Interviewer: The target is a DUF3293 domain-containing protein from an unclassified Castellaniella: MTNLAQAYQGARYYIDTPSPILIIIDQPQPDLQALHQQHRCTHSHILTPCNPHSRRLRPAANLRRLAALRHRLDILSATVLPTHNTDPTGQWPDEPGFWIAGLPPHTIRMLAKSFGQNAWVLCPADTIAQLQWAAG

The starting nanobody, numbered sequentially, is: QVQLVESGGGLVRPGGSLRLSCAASGSSISGFTLGWYRQAPGKQRELVARIKSDGSTVYADSVKGRFTISRDNAKNAVYLQMNSLKPEDTAVYYCNALEVGDDVYQYWGQGTQVTVSS

Folding the sequences together gives this model.
């Protein structure tokens, strides 16, 4: 888990607004405060459905997973924005996903489990993103 | 319901030290992420320091090496040791606790004033 945790901590998470918002785990991002205010929430999440269990899938398979997660979020009437995360070391491909306004952490944990994800990103009101582990 | 009460603020000369304390009541904070924030007049509230339940810490660049956050779960408290204080550290300092369970809760204290001036 330490190597996996280091990979998640080193990743760059972009919320793909017109002026993209860069999220780095454990670093403050003041633009989150404005984003939360705009979407009337006090916390948010970033979740990717791609590459379950840290195993690379073909691009078409990941696109189907992205569509599936979007449908689940639409059923929940969630407000979402597109995201992508990058590996600055270049060892892992970019992964698209969603920024999700609000919703209880339990709901996101269940979605993460459904898509075979080890972790997701919590963006709390203090603007400092934290990793959340699907296993607990 | 968690309540946070800050103490230890005051007037200090540049180069001096202060220790802020935040006492929590209503629930154990042992699983919470705890932090100190500050707000100077006319400015937005900004993070000063944060400490997770596993003891890992994050500091604002402006205070690294001068401030130390610590927690004492047995006393249900969080502390901020502030050394080498500068006039730009003048602000109201707020304690914050983040609880992540079935829902996300954040709790704020009332604030304590720190003034650094000759």
């Amino acid at each position: 888990m330490t190597n996996l945790a280091q990979a998640y901590q080193g990743a760059r998470y972009y919320i793909d607004t017109p002026s993209p918002i860069l999220i780095i785990i454990d670093q403050p991002q003041p633009d989150l405060q404005a984003l939360h205010q705009q979407h009337r929430c006090t916390h948010s999440h970033i979740l990717t459905p791609c590459n379950p269990h840290s195993r690379r899938l073909r691009p078409a398979a990941n696109l189907r997973r992205l569509a599936a997660l979007r449908h689940r979020l639409d059923i929940l009437s969630a407000t979402v924005l597109p995201t992508h995360n990058t590996d600055p070391t270049g060892q892992w491909p970019d992964e698209p996903g969603f920024w999700i306004a609000g919703l209880p952490p339990h709901t996101i944990r269940m979605l993460a489990k459904s898509f075979g994800q080890n972790a997701w990103v919590l963006c709390p009101a203090d603007t400092i993103a934290q990793l959340q582990w699907a296993a607990g | 319901q968690v309540q946070l009460v800050e103490s230890g603020g005051g007037l200090v000369r540049p180069g001096g030290s202060l220790r802020l304390s935040c006492a929590a009541s209503g629930s154990s904070i042992s699983g919470f992420t705890l932090g100190w924030y500050r707000q100077a007049p006319g400015k937005q509230r900004e993070l000063v320091a944060r400490i997770k339940s596993d003891g890992s810490t994050v500091y604002a660049d402006s205070v690294k090496g001068r401030f130390t956050i610590s927690r004492d779960n047995a006393k249900n408290a969080v502390y901020l040791q502030m050394n080498s204080l500068k006039p730009e550290d003048t602000a109201v300092y707020y304690c914050n606790a983040l609880e992540v369970g079935d829902d996300v809760y954040q709790y704020w204290g009332q604030g304590t004033q720190v003034t650094v001036s000759s």

Designer: Every structure and outcome here is a computational prediction, judged at the interface rather than measured.

Interviewer: The binder's R50, in CDR2, has no reliable contacts, since the starting design finds no convincing placement on the target. Is predicted binding better after R50Y, or not?

Designer: Not. It's worse. The tyrosine variant also fails to settle, so no contacts explain the difference. We keep the starting design.

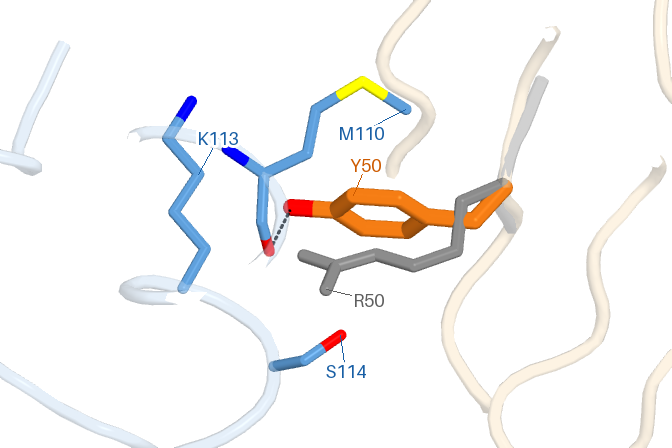
R50Y near target M110, K113 and S114, with the old binder overlaid on the new pose, the old side chain gray, the new one orange and target residues blue. These views use one predicted model apiece and draw its polar contacts as dashes; the text goes by what most predictions agree on, which may be fewer bonds.

Interviewer: The binder's Q106, in CDR3, likewise has no established partner. Would you expect Q106L to destabilise the complex?

Designer: No, the complex is likely stabilised, and greatly. A definite pose emerges, with leucine against target A125 and D126. A nonpolar side chain may sit more comfortably on that loop than an amide that prefers water. This becomes the incumbent.

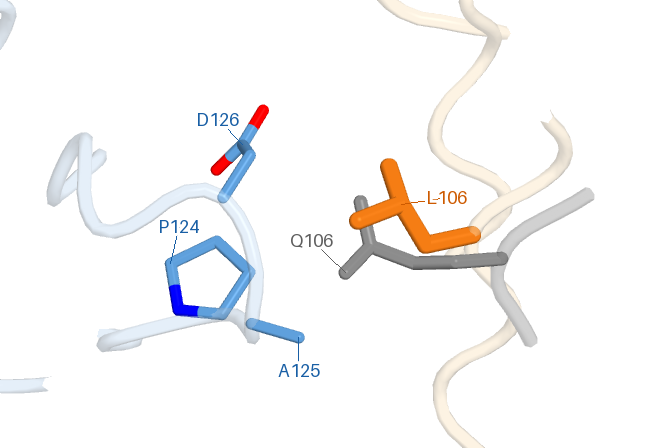
Q106L beside target P124, A125 and D126.

Interviewer: The binder's R50 now forms a salt bridge with target D26, hydrogen-bonds to Q130 and the I128 backbone, and rests on I128. How would R50K change engagement?

Designer: It leaves predicted engagement about unchanged. Lysine keeps only the salt bridge, which suggests the charge matters most here. The incumbent stays.

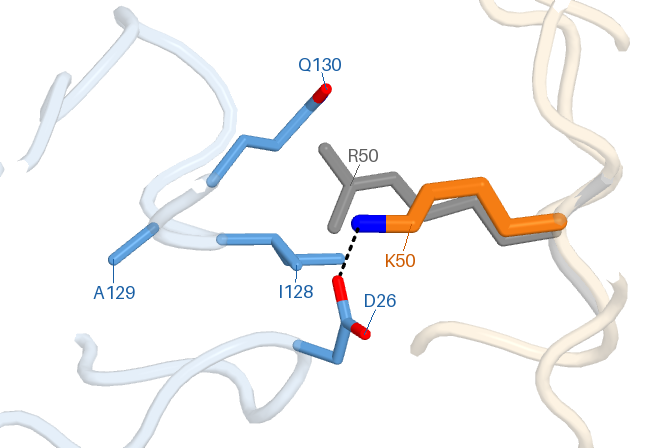
R50K with target D26, I128, A129 and Q130.

Interviewer: In the binder, S28 in CDR1 has no steady contact, R50 holds those same partners, and N96 in CDR3 hydrogen-bonds to target D126. Could you check whether S28T+R50K+N96H gives the target a stronger partner?

Designer: Yes, a stronger one in the prediction, and all three carry forward. T28 stays free, K50 bonds with target D26 and Q130, and H96 keeps the D126 bond. The binder's Y37 switches its hydrogen bond from target D126 to Q130, its L47 moves from I128 to D26, its Q44 meets P28, and its T33 releases Q130. That rearrangement may fit better, but no single substitution can take the credit.

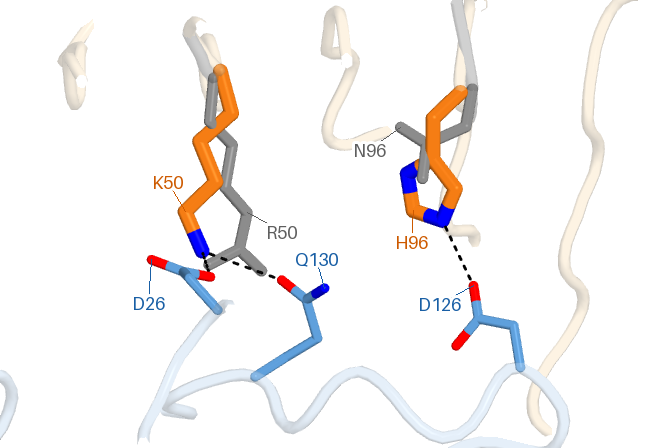
R50K+N96H with target D26, D126 and Q130, the old binder overlaid on the new pose.

Interviewer: The binder's K50 pairs with target D26 and hydrogen-bonds to Q130. Is binding gained or reduced with K50Q?

Designer: Reduced, by prediction. Neutral glutamine keeps the Q130 bond but cannot form the salt bridge. The pose shifts, undoing the recent gains at binder Y37, Q44 and L47. The binder's K52 takes over target D26, apparently without compensating, so K50 stays.

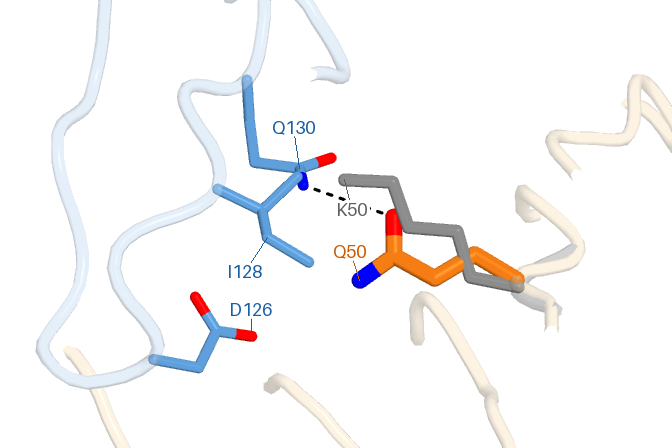
K50Q with target D126, I128 and Q130, the old binder overlaid on the new pose.

Interviewer: The binder's G31, in CDR1, makes no lasting contact. Is the G31T variant a stronger binder than the incumbent?

Designer: Yes, it's predicted to be stronger, and it takes over. Threonine makes no steady contact either, but the binder's V100 now leans on target L122. Replacing flexible glycine may steady the neighbouring loops, though the contacts don't establish that.

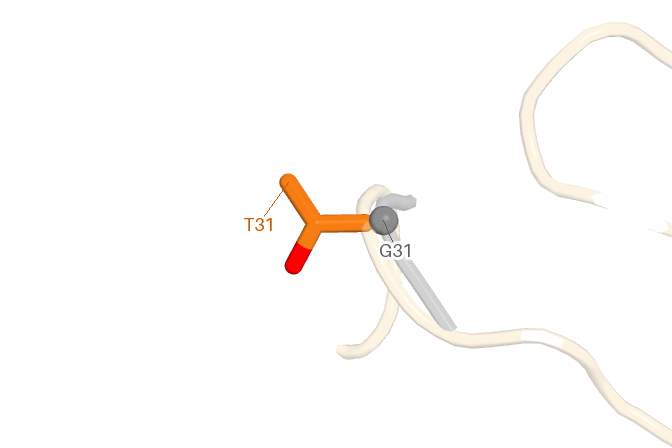
G31T, with no target residue close enough to draw.

Interviewer: The binder's L98, in CDR3, lies against target Q130. Is binding better after L98M?

Designer: Not better; essentially unchanged in the model. Methionine touches Q130 and also reaches target P124. Both side chains are flexible and hydrophobic, so they probably do the same job. We keep leucine.

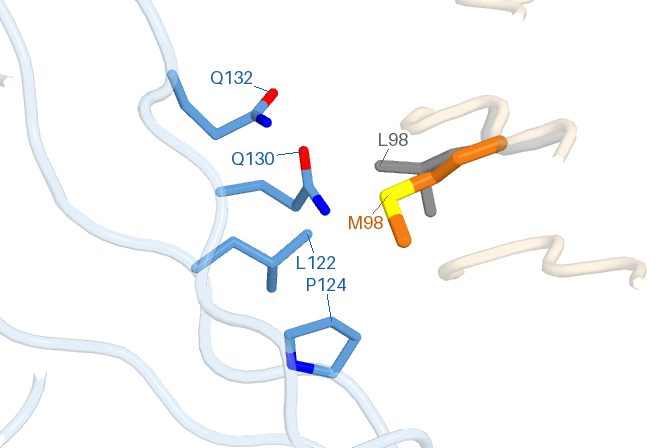
L98M among target L122, P124, Q130 and Q132.

Interviewer: The binder's G101, in CDR3, shares a backbone-to-backbone hydrogen bond with target H106. Would you expect G101F to destabilise the complex?

Designer: No, stability likely stays about the same. The bond goes and phenylalanine only grazes target P105 and H106, while binder V58 picks up target M1. The ring seems to find no pocket, and glycine remains.

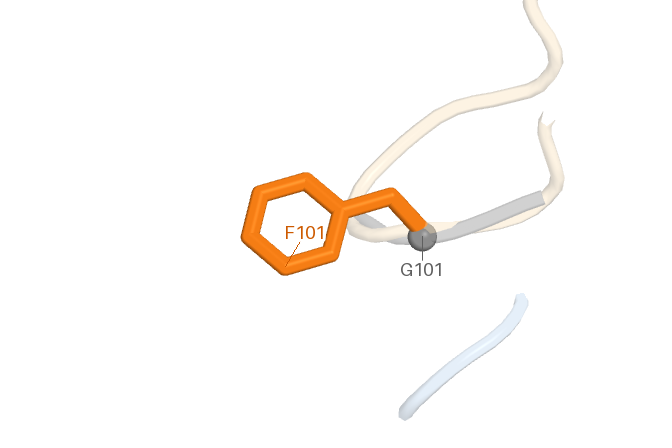
G101F, with no target residue near enough to show.

Interviewer: The binder's H96 hydrogen-bonds to target D126. How would H96Y change engagement?

Designer: It sharply weakens predicted engagement, leaving no trustworthy pose. Histidine and asparagine have each made that bond, and tyrosine may simply be too long for the space. H96 stays.

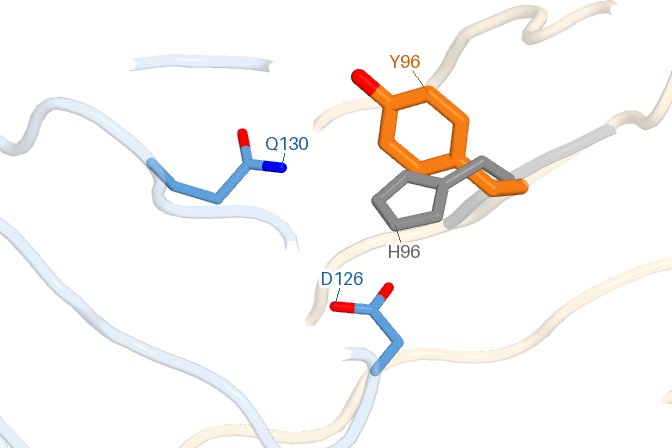
H96Y near target D126 and Q130, the variant overlaid on the earlier pose.

Interviewer: The binder's L106 rests against target D126. Does L106K give the target a stronger partner?

Designer: No, a much weaker one in the prediction. Lysine forms a salt bridge with target D126, bonds to the I128 backbone and touches P124. But binder H96 loses target D126, and binder V100 loses L122. Lysine may compete for an aspartate that is already well served, while paying to shed its water. We drop it.

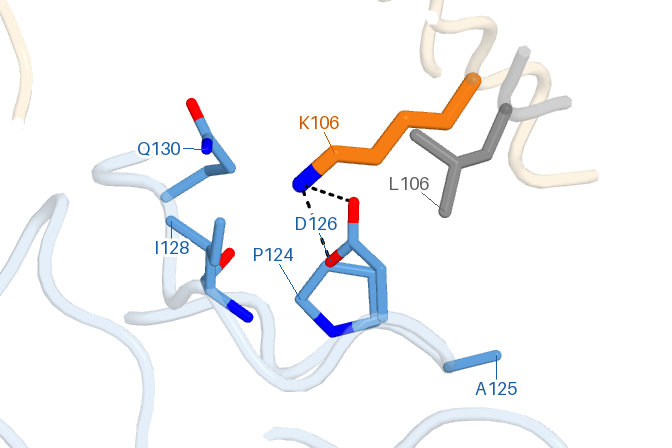
L106K with target P124, A125, D126, I128 and Q130.

Interviewer: The binder's K50 still engages target D26 and Q130. Is binding gained or reduced with K50R?

Designer: Greatly reduced, in the model. Arginine keeps both partners and adds target I128. Yet despite gains elsewhere, binder Y37, Q44 and L47 lose their respective contacts with target Q130, P28 and D26. Arginine and lysine were equivalent earlier, so the preference seems to depend on context: this arrangement may accommodate the bulkier group poorly. Lysine stays.

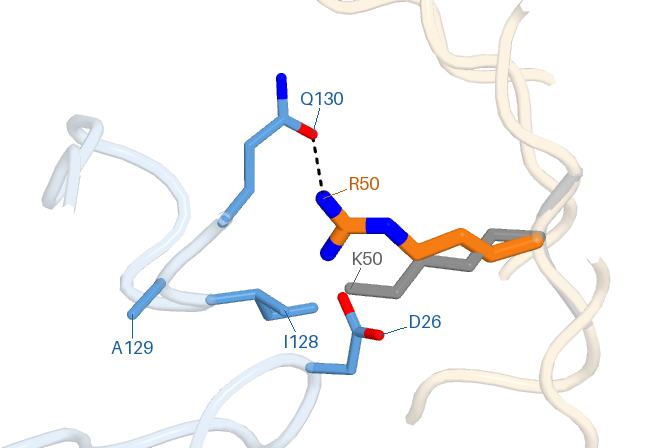
K50R with target D26, I128, A129 and Q130, the old binder overlaid on the new pose.

Interviewer: The binder's L98 sits against target Q130. Is the L98Q variant a stronger binder?

Designer: No, it's predicted to be far weaker, with no dependable placement, so we discard it. Since methionine is tolerated, the trouble is probably polarity, an amide being ill suited to the greasy patch around target L122 and P124.

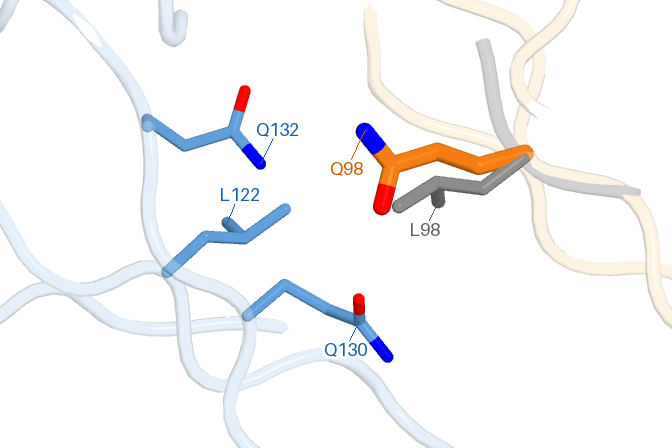
L98Q near target L122, Q130 and Q132, the variant overlaid on the earlier pose.

Interviewer: The binder's D102, in CDR3, just brushes target P104, P105 and H106. Is binding better after D102N?

Designer: Not better; the prediction hardly moves. Asparagine skims the same residues, so the charge seems unimportant at this edge. The incumbent stands.

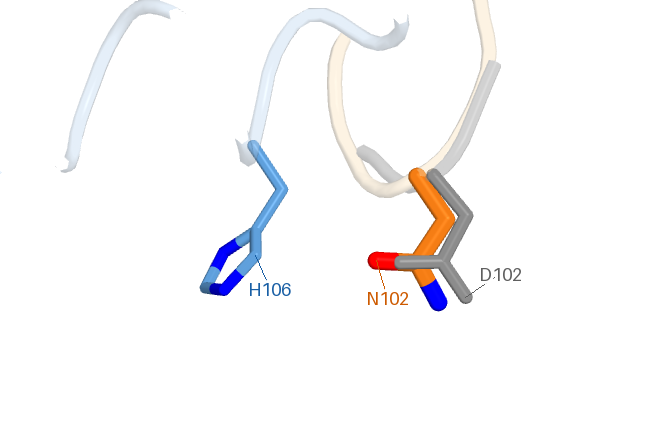
D102N near target H106.

Interviewer: In the binder, K50 bonds with target D26 and Q130, L98 lies on Q130, and D102 grazes P104 through H106. Would you expect K50D+L98F+D102N to destabilise the complex?

Designer: Yes, it is likely destabilised severely, and no clear pose survives. Aspartate facing target D26 should repel it, and phenylalanine may crowd its neighbours, but this variant can't separate those effects. D102N alone makes little difference. None carries forward.

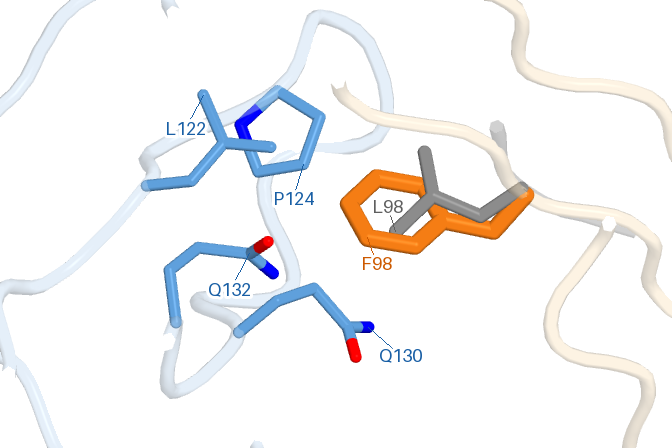
L98F near target L122, P124, Q130 and Q132, the variant overlaid on the earlier pose.

Interviewer: The binder's L106 still leans on target D126. How would L106A change engagement?

Designer: It strengthens predicted engagement and becomes the incumbent. Alanine still touches D126. Binder L98 and V104 gain target P124, and binder V58 gains M1, though binder V100 and W108 lose packing against Q132 and D126 respectively. A smaller side chain that is still nonpolar may let CDR3 settle closer.

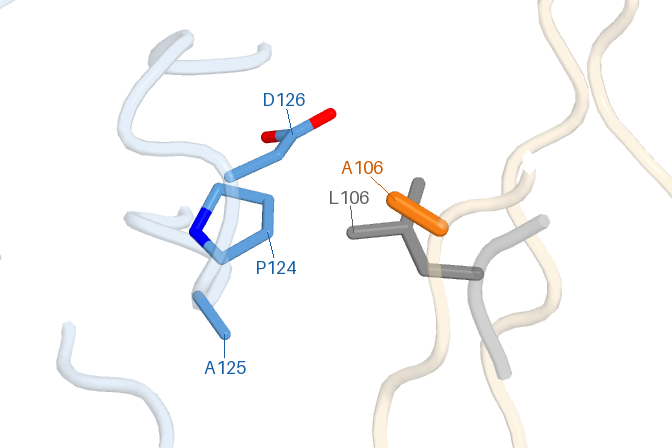
L106A beside target P124, A125 and D126.

Interviewer: In the binder, K52 in CDR2 skims target W133, H96 hydrogen-bonds to D126, and D102 brushes P104 and P105. Does K52R+H96N+D102W give the target a stronger partner?

Designer: No, a weaker one by prediction. R52 bonds to the target's L131 backbone and W102 rests on P104, but N96 only grazes D126 and Q130, and binder Y37 loses its Q130 bond. The central losses may outweigh the peripheral gains, though no substitution is isolated. The incumbent holds.

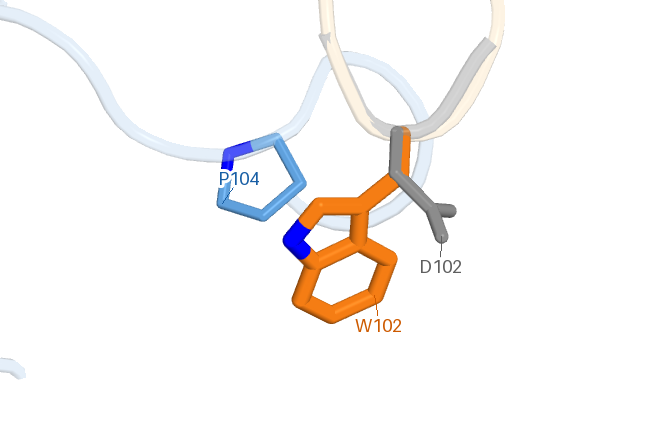
D102W beside target P104.

Interviewer: Which design comes out best overall?

Designer: The one carrying S28T+G31T+R50K+N96H+Q106A. It is predicted to bind far better than the start, with a confidently modelled interface: QVQLVESGGGLVRPGGSLRLSCAASGSTISTFTLGWYRQAPGKQRELVAKIKSDGSTVYADSVKGRFTISRDNAKNAVYLQMNSLKPEDTAVYYCHALEVGDDVYAYWGQGTQVTVSS

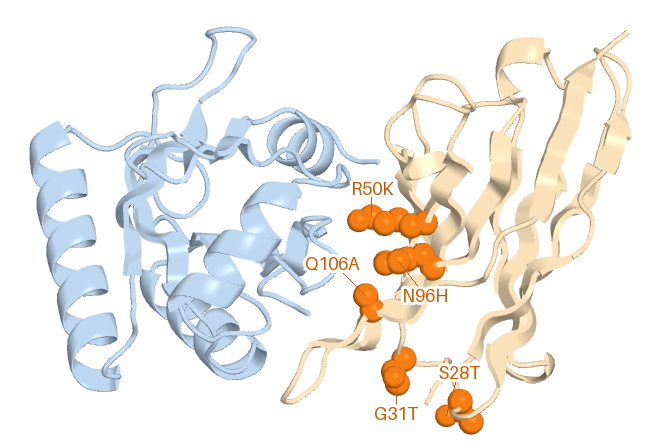
The whole final complex, with the target pale blue, the binder pale orange and side chains that differ from the start as orange spheres.

Interviewer: What does this target want from a binder?

Designer: The predictions favor a polar centre flanked by hydrophobic packing. Target D26 and Q130 suit a positive side chain at binder position 50, specifically lysine in this arrangement. Target D126 takes hydrogen bonds from binder H96 and W108, with a small nonpolar residue alongside at 106.

Binder position 98 suits leucine or methionine, and with V100 and V104 it covers the target patch around P105, L122 and P124. The framework contributes too: binder Y37 meets target I128 and Q130, Q44 meets P28, and L47 meets D26. Threonine is favored over glycine at binder position 31, apparently indirectly, while 101 and 102 tolerate change without benefit.

In the binder, the predictions argue against losing the positive charge at 50, and against tyrosine at 96, glutamine at 98, and lysine or glutamine at 106. A new contact, even a salt bridge, can be a poor trade when it displaces existing ones.